Target: anti-sigma factor antagonist from Cerasicoccus (possibly one domain of the protein): MELKVIRADDEVSHIALIGRMDHNGVSVVELKFLASTASRHKPTIVDMSEVTFVVSLGIRMLLGAAKSLQAQGCKIALVKTQPLVAETLRLAKLDQIFVLADTEEEALEKILAK

Starting antibody, heavy and light variable domains, each numbered sequentially along its own chain: VH: QVQLVQSGAEVKKPGSSVKVSCKASGGTFGIGPVSWVRQAPGQGLEWMGWIRPIFGVANYAQKFQGRVIITADESSNTAYMELNSLKSEDTAVYYCAKEEDDDDEDLFPVLGPGFDIWGQGTMVTVSS VL: DIVLTQTPLSLPVSLGDQASISCRSSQSLLFGGRFSLLHWYLQKPGQSPKLLIYKASNRASGVPDRFSGSGSGTDFTLKISRVEAEDLGVYFCSQDYGSSPPTFGAGTKLELK

The two are predicted to dock like this:
Amino acid sequence: MELKVIRADDEVSHIALIGRMDHNGVSVVELKFLASTASRHKPTIVDMSEVTFVVSLGIRMLLGAAKSLQAQGCKIALVKTQPLVAETLRLAKLDQIFVLADTEEEALEKILAK
Amino acid sequence: QVQLVQSGAEVKKPGSSVKVSCKASGGTFGIGPVSWVRQAPGQGLEWMGWIRPIFGVANYAQKFQGRVIITADESSNTAYMELNSLKSEDTAVYYCAKEEDDDDEDLFPVLGPGFDIWGQGTMVTVSS
Amino acid sequence: DIVLTQTPLSLPVSLGDQASISCRSSQSLLFGGRFSLLHWYLQKPGQSPKLLIYKASNRASGVPDRFSGSGSGTDFTLKISRVEAEDLGVYFCSQDYGSSPPTFGAGTKLELK
Repeated sequence: MELKVIRADDEVSHIALIGRMDHNGVSVVELKFLASTASRHKPTIVDMSEVTFVVSLGIRMLLGAAKSLQAQGCKIALVKTQPLVAETLRLAKLDQIFVLADTEEEALEKILAK
Repeated sequence: QVQLVQSGAEVKKPGSSVKVSCKASGGTFGIGPVSWVRQAPGQGLEWMGWIRPIFGVANYAQKFQGRVIITADESSNTAYMELNSLKSEDTAVYYCAKEEDDDDEDLFPVLGPGFDIWGQGTMVTVSS
Repeated sequence: DIVLTQTPLSLPVSLGDQASISCRSSQSLLFGGRFSLLHWYLQKPGQSPKLLIYKASNRASGVPDRFSGSGSGTDFTLKISRVEAEDLGVYFCSQDYGSSPPTFGAGTKLELK
């Protein structure tokens, strides 16, 4: 799994995850993921468009960041999540934790809204 | 491994409230939801709502919306269900239940094995 | 809400009989073409429900292999190859197809003739 930083400024954290969020994929990116999201204490966008597979450990990594950001009053959005992954998140009511958005523009609007 | 231990039986009058506790022992609730399910004498099971204790986010069945309050105290590993405006038809055994937290590489852990961990149940009797 | 209809509601048996219990869902429980989100529980008198079968066909830990689940989508069956005294009680199917609240079937009482 690969992580790319798209935007990291005073207003937002925006990253992309690429590949499989399985045990191996998470172990490769987790430290960089948390440093690029939770540790910045900003409204956060995670581009999921190139995430092809997610296991429980991947969901836990995302929830760990969400918990840390919630403590700072910051929202986290998952953008362009593939249909099966998005449906899983909604079935588990995790759309109450993550903002699920179809576009970056929608995500940005929702994570910056009061 | 995790056990759910509930508070003791209660006898209540119509119009009053009851608050049942559910404590995780031998571990934590983890990241998954804790559900409340009730069973009237000789009847089936009825889901009332759930909470994710780590986030404090609760959901309620439409039937109980406005009468039930589900909360959690993460620091004490305890979830609570409060049912208000009690009626005789609220006489039931109240269970808390959860799925075991799973480190499995399965595709969707939040779609786990159903309720595999149940509290012992709390009998609430509503009578005049 | 997703309605689960169990048949029969009462199943008298002799020990050693085969038993078969049906659960029908008002909507498909098939998620992602891979998992049917239907589970089976046994509740013995005075006890909490105990998970037997999850995701239609998977036996929970410690459940004897005389229990088997089958079906997909809307029609599901629990079978007991040879009923033992410890199998008596009420069997419930349940679903947790999260777009609806979790629901339960009315139960099937497995009892001696």

Every structure and every binding effect described here was computed, not measured in a laboratory.

## Mutant 1: heavy chain 55, 102 and 105

After the mutations heavy phenylalanine 55 to histidine, heavy aspartate 102 to phenylalanine and heavy glutamate 105 to tyrosine, the binder was predicted to show a large loss in affinity relative to the current lead, which at this point was the starting antibody. None of the three was carried forward.

In the lead, heavy Phe55, in the second heavy-chain binding loop, lay against target Leu63, Ala66, Lys67 and Ile97. Heavy Asp102, in the third loop, used its backbone to hydrogen-bond to target Arg60, while nearby heavy Glu105 made only slight contact with target His23 and Val55. The model could not place the new side chains reliably, so their contacts are unknown. One plausible reason for the loss is that histidine, smaller and more polar than phenylalanine, suited the largely greasy surroundings of position 55 less well. The other two mutations may have contributed just as much.

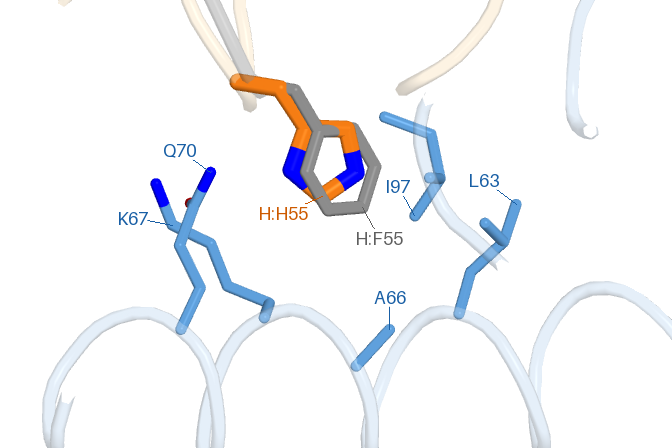
Heavy phenylalanine 55 to histidine, laid onto the earlier design's pose, with the old side chain in gray, the new one in orange and target Leu63, Ala66, Lys67, Gln70 and Ile97 in blue. Dashes in these pictures mark polar contacts in a single prediction; some don't hold up in repeat predictions, and the text doesn't count them.

## Mutant 2: heavy chain 103

Against the current lead, heavy aspartate 103 to glutamine was predicted to leave the binder about as good as before. The lead stayed as it was.

Heavy Asp103, in the third loop, had formed a salt bridge with target Arg60. Glutamine carries no charge and could not replace it; instead, the backbone at Gln103 hydrogen-bonded to target His23. Meanwhile, neighboring heavy Asp101 picked up a salt bridge with Arg60, and heavy Pro109 lost its contact with target Val55. The likely reason for the small effect is that a second acid nearby took over the pairing with the arginine's positive charge.

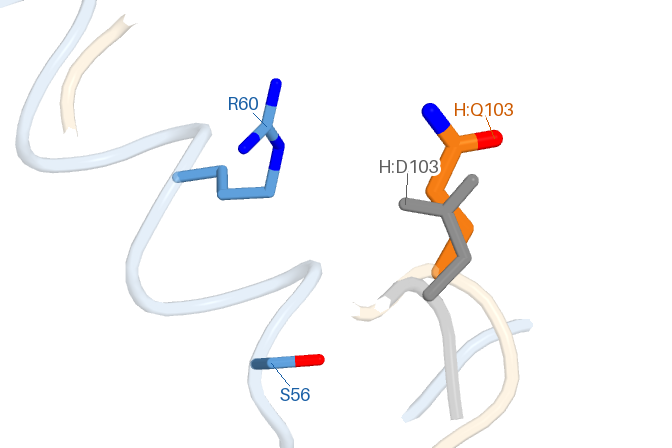
Heavy aspartate 103 to glutamine, with target Ser56 and Arg60.

## Mutant 3: heavy chain 55, light chain 31 and 99

Now, when it came to heavy phenylalanine 55 to lysine, light phenylalanine 31 to histidine and light serine 99 to glycine, binding to the target was predicted to get far worse. The lead was kept without them.

Heavy Phe55 was again the residue nestled among target Leu63, Ala66, Lys67 and Ile97. Light Phe31, in the first light-chain loop, covered target Leu84, Glu87, Thr88 and Leu91, whereas light Ser99, in the third, had no lasting contact. The new side chains had no dependable placement. Lysine at heavy 55 would have put a positive charge near the target's own Lys67, which may have been part of the problem, but the three changes were never separated.

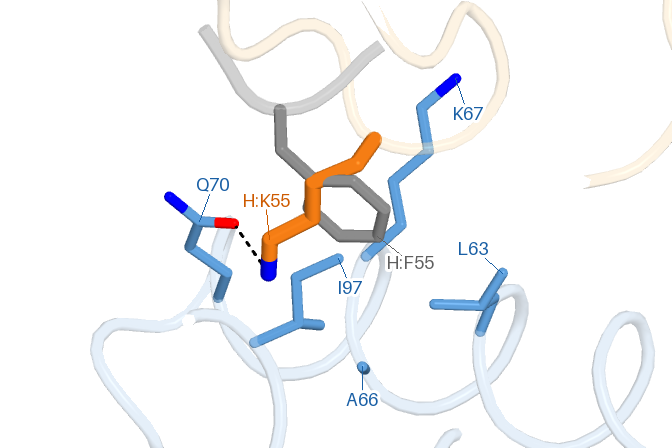
Heavy phenylalanine 55 to lysine, with target Leu63, Ala66, Lys67, Gln70 and Ile97.

## Mutant 4: heavy chain 107

After heavy leucine 107 to methionine, the binder was predicted to show parity in affinity with the current lead, which did not change.

Heavy Leu107, in the third loop, had rested on target Phe53. Met107 made only glancing contact with Phe53, Val54 and Val55. Heavy Pro109 also lost its contacts with Val55 and Ser56, and heavy Val110 its contact with Ala92. These losses don't explain an unchanged prediction, though leucine and methionine are both hydrophobic and similar in size, so the swap was a mild one.

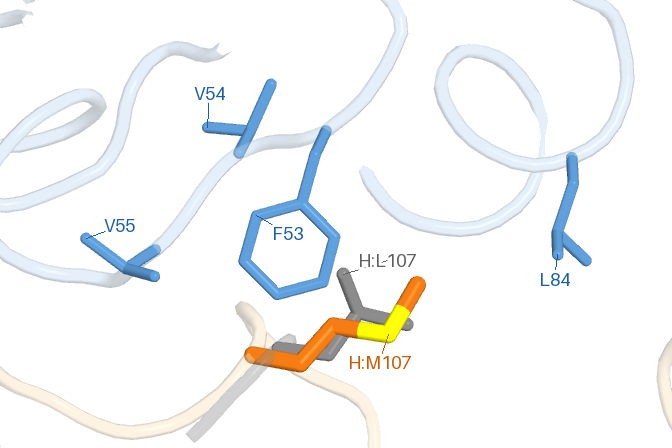
Heavy leucine 107 to methionine, with target Phe53, Val54, Val55 and Leu84.

## Mutant 5: heavy chain 31, 52 and 111

Against the current lead, heavy isoleucine 31 to glutamate, heavy arginine 52 to valine and heavy leucine 111 to glutamine were together predicted to leave the binder a far poorer one. All three were dropped.

Heavy Ile31, in the first loop, had sat against target Arg60 and Leu63. Heavy Arg52, in the second, had hydrogen-bonded through its side chain to the backbone of target Ala92 and touched Leu94. Heavy Leu111, in the third, had covered target Leu91. The mutant's contacts could not be modelled with confidence. Two greasy side chains had become polar or charged, which may have cost hydrophobic contact, but no single mutation can be blamed.

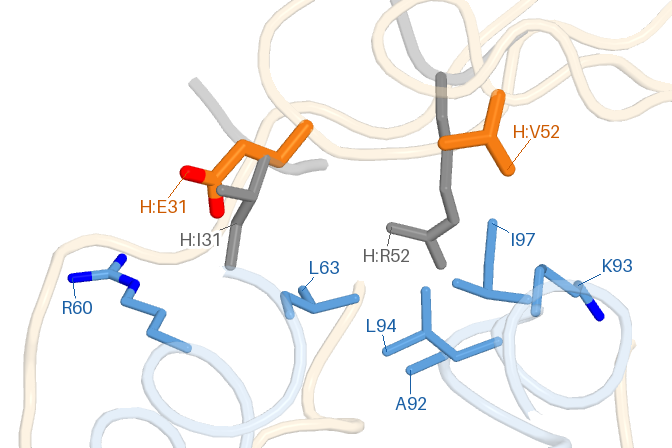
Heavy arginine 52 to valine and heavy isoleucine 31 to glutamate, with target Arg60, Leu63, Ala92, Lys93, Leu94 and Ile97.

## Mutant 6: heavy chain 52

Now, when it came to heavy arginine 52 to isoleucine, binding to the target was predicted to stay about where it was. Arginine remained in the lead.

Arg52 lost its hydrogen bond to the backbone of target Ala92 and its contact with Leu94. Ile52 lay against target Lys93 and Ile97 instead, while heavy Ile54 lost its side-chain contact with Lys67. The new hydrophobic contact may have made up for the missing hydrogen bond.

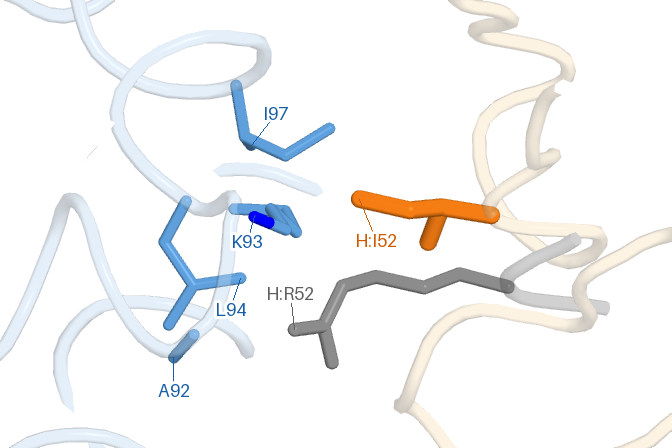
Heavy arginine 52 to isoleucine, with target Ala92, Lys93, Leu94 and Ile97.

## Mutant 7: heavy chain 52 and 108

After heavy arginine 52 to lysine and heavy phenylalanine 108 to leucine, the binder was predicted to show a large loss in affinity relative to the current lead. Neither mutation was kept.

Arg52 had the same bond to the backbone of target Ala92 as before, and heavy Phe108, in the third loop, had rested on target Leu84. The model gave no trustworthy position for either replacement. Leucine lacks phenylalanine's aromatic ring, so a weaker cover over Leu84 is one possible reason, but the lysine could equally have been at fault.

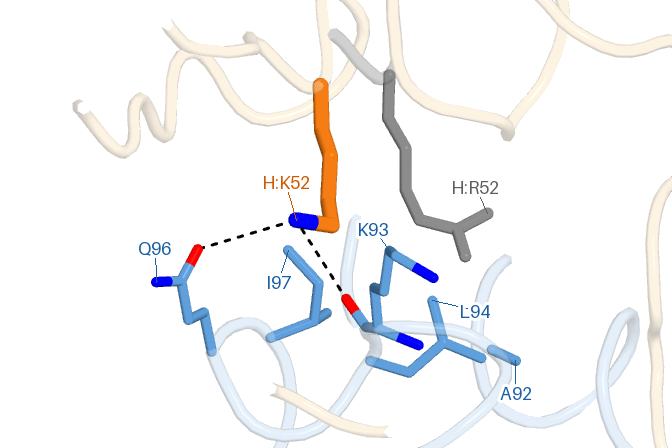
Heavy arginine 52 to lysine, with target Ala92, Lys93, Leu94, Gln96 and Ile97.

## Mutant 8: heavy chain 107, light chain 31

Against the current lead, heavy leucine 107 to valine with light phenylalanine 31 to glutamine was predicted to leave the binder essentially unchanged. The lead stood.

Val107 kept the contact with target Phe53. Light Gln31, by contrast, held none of the contacts Phe31 had made with target Leu84, Glu87, Thr88 and Leu91. Elsewhere, heavy Asp104 gained contact with target Leu57, while heavy Arg52 lost Leu94 and heavy Val110 lost Ala92. The contacts don't explain why losing the light-chain phenylalanine appeared to cost so little.

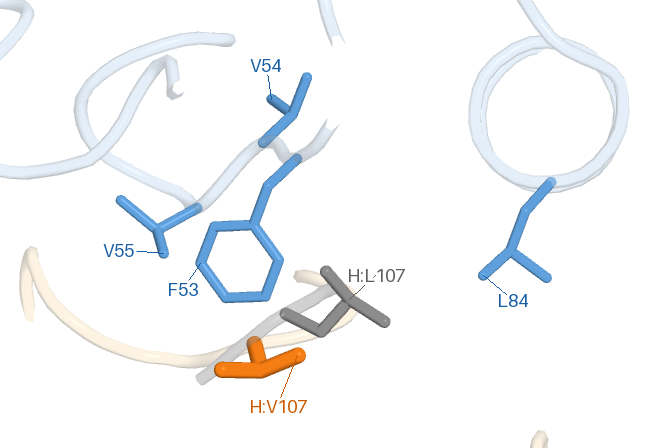
Heavy leucine 107 to valine, with target Phe53, Val54, Val55 and Leu84.

## Mutant 9: heavy chain 59 and 110, light chain 99

Now, when it came to heavy asparagine 59 to tyrosine, heavy valine 110 to isoleucine and light serine 99 to threonine, binding to the target was predicted to stay about where it was. None was carried forward.

Heavy Asn59, in the second loop, had hydrogen-bonded to target Gln96; Tyr59 only grazed it. Heavy Ile110 kept Val110's contact with target Ala92 and added Ile59, as its slightly larger side chain might allow. Light Thr99 came just within reach of target Lys93. The small gains may have balanced the lost hydrogen bond.

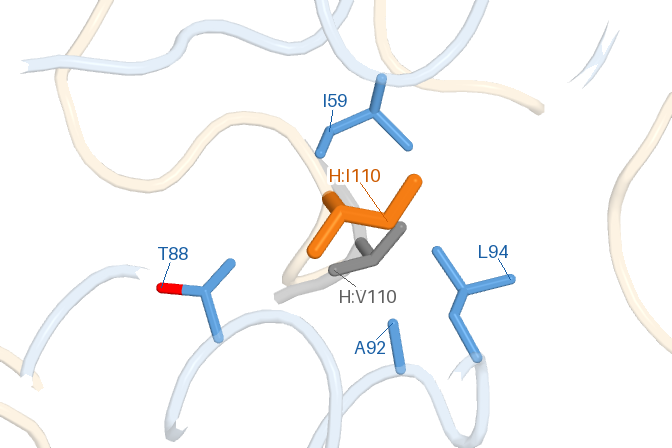
Heavy valine 110 to isoleucine, with target Ile59, Thr88, Ala92 and Leu94.

## Mutant 10: heavy chain 54

After heavy isoleucine 54 to methionine, the binder was predicted to show a clear gain in affinity over the current lead. Met54 was carried forward.

Position 54 lies in the second loop. Both residues hydrogen-bonded to target Lys67 through their backbone and touched it with their side chain. The differences appeared in the third loop: heavy Leu107 moved from target Phe53 to Val85 and Thr88, heavy Val110 gained Ser56, and heavy Pro109 lost Val55 and Ser56. These mixed shifts don't clearly explain the improvement.

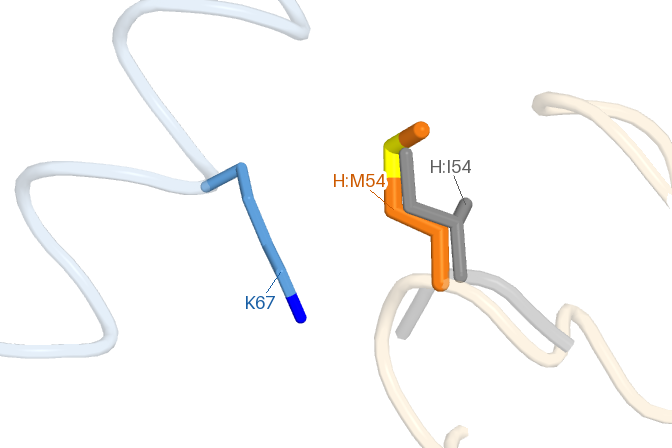
Heavy isoleucine 54 to methionine, with target Lys67.

## Mutant 11: heavy chain 110, light chain 34

Against the current lead, heavy valine 110 to phenylalanine with light arginine 34 to tyrosine was predicted to leave the binder a better one. Both joined Met54 in the lead.

Val110 had touched target Ser56; Phe110 reached Ile59, Arg60, Leu63 and Leu94. Light Arg34, in the first light-chain loop, had no stable contact, while Tyr34 lay against target Leu84. Heavy Asp102 and Asp104 gained hydrogen bonds to Ser56, though heavy Leu107 lost Val54, Val85 and Thr88. The larger aromatic side chains probably covered more of the target's hydrophobic surface, but the pair was not tested apart.

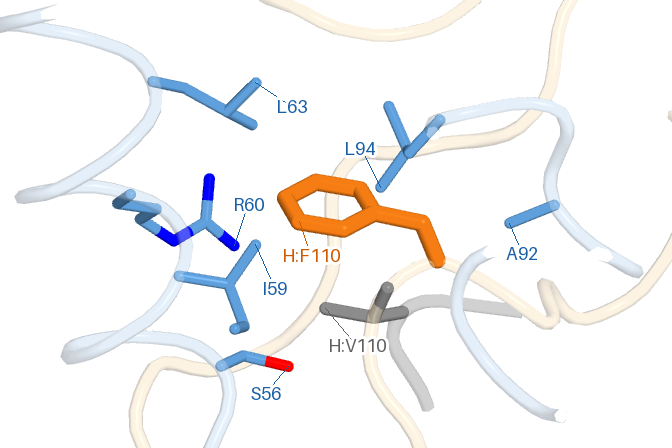
Heavy valine 110 to phenylalanine, with target Ser56, Ile59, Arg60, Leu63, Ala92 and Leu94.

## Mutant 12: heavy chain 106 and 111, light chain 32

Now, when it came to heavy aspartate 106 to glutamate, heavy leucine 111 to valine and light glycine 32 to glutamine, binding to the target was predicted to get better. All three were added to the lead.

Heavy Glu106 kept the backbone hydrogen bonds that Asp106 had made to target Ser56. The smaller Val111 held on to target Leu91 but gave up Thr88 and Ala92. Light Gln32 touched target Leu84, where glycine, with no side chain, had made no lasting contact, and heavy Phe108 gained Thr88. The added light-chain contact may have helped, though the three effects cannot be separated.

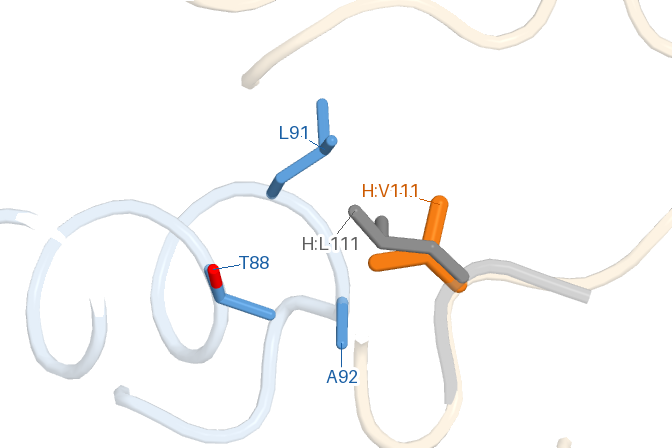
Heavy leucine 111 to valine, with target Thr88, Leu91 and Ala92.

## Mutant 13: heavy chain 109, light chain 97 and 98

After heavy proline 109 to glutamine, light tyrosine 97 to leucine and light glycine 98 to aspartate, the binder was predicted to show a clear loss in affinity relative to the current lead. The lead kept its original residues.

Heavy Pro109 had lain against target Ser56 and Ile59; Gln109 held no stable contact. Light Tyr97, in the third light-chain loop, had covered target Leu91, which Leu97 only brushed. Light Asp98 kept the backbone hydrogen bond to target Lys93 and even gained contact with Leu91. Lost contact at 109 and 97 may therefore explain the drop, without showing which mattered more.

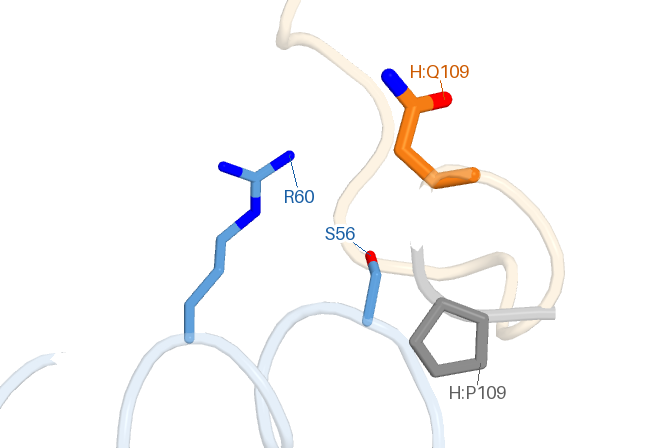
Heavy proline 109 to glutamine, with the old binder laid onto the new pose and target Ser56 and Arg60 shown.

## Mutant 14: heavy chain 104

Against the current lead, heavy aspartate 104 to threonine was predicted to leave the binder about the same. Aspartate stayed.

Asp104 had formed a salt bridge with target Arg60, touched Leu57, and shared backbone hydrogen bonds with Ser56 and Leu57. Thr104 kept the backbone bonds and the Leu57 contact, and added a hydrogen bond to His23. It lost the salt bridge, but heavy Asp102 gained one with Arg60, which probably softened the loss of charge.

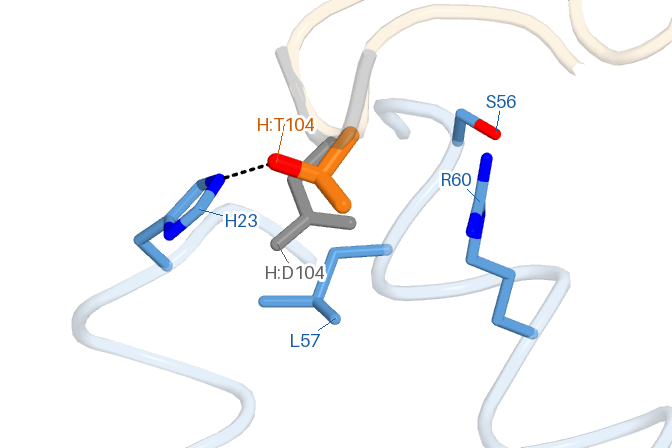
Heavy aspartate 104 to threonine, with target His23, Ser56, Leu57 and Arg60.

## The final design

The best design overall was the lead from mutant 12, predicted to bind far better than the starting antibody. It carried heavy Met54, Glu106, Phe110 and Val111, and light Gln32 and Tyr34: VH: QVQLVQSGAEVKKPGSSVKVSCKASGGTFGIGPVSWVRQAPGQGLEWMGWIRPMFGVANYAQKFQGRVIITADESSNTAYMELNSLKSEDTAVYYCAKEEDDDDEELFPFVGPGFDIWGQGTMVTVSS VL: DIVLTQTPLSLPVSLGDQASISCRSSQSLLFQGYFSLLHWYLQKPGQSPKLLIYKASNRASGVPDRFSGSGSGTDFTLKISRVEAEDLGVYFCSQDYGSSPPTFGAGTKLELK

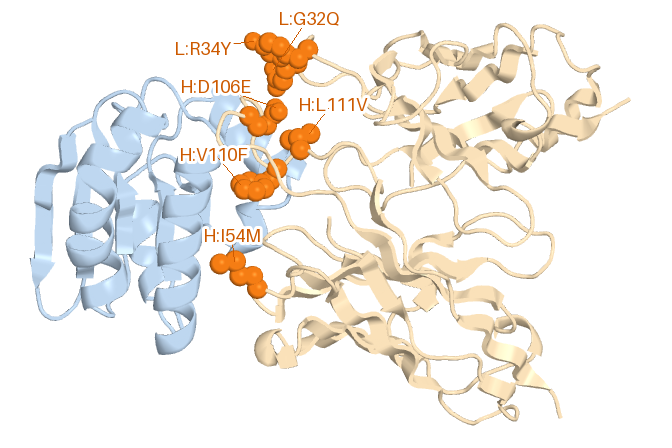
The whole final complex, with the target in pale blue, the binder in pale orange and the side chains that differ from the start as orange spheres.

## What this target wanted from a binder

The predictions favored hydrophobic side chains over the target's greasy surface. Heavy 55 sat among Leu63, Ala66, Lys67 and Ile97, and phenylalanine was the safer choice there: histidine and lysine both appeared in much poorer mutants, though never alone. At heavy 110, valine and isoleucine were predicted to perform alike, while phenylalanine arrived with a gain it shared with light Tyr34. Methionine at heavy 54 was the only improvement isolated to one mutation.

Around Leu84 and Leu91, the predictions favored heavy Phe108, a hydrophobic residue at heavy 111, and light Gln32, Tyr34 and Tyr97. Light Phe31 made many contacts there, yet glutamine was tolerated alongside heavy Val107. Heavy 107 itself accepted leucine, methionine or valine.

Target Arg60 called for acidic residues nearby, but the cluster in the third heavy loop shared the job: losing the charge at 103 or 104 alone changed little. At heavy 52, isoleucine alone was tolerated, so arginine's hydrogen bond was not essential.

The predictions advised against placing polar or charged side chains at heavy 31, 55 and 111, and against replacing heavy Pro109 with glutamine. Those warnings came from combined mutations, so each remained a cautious preference, not a settled rule.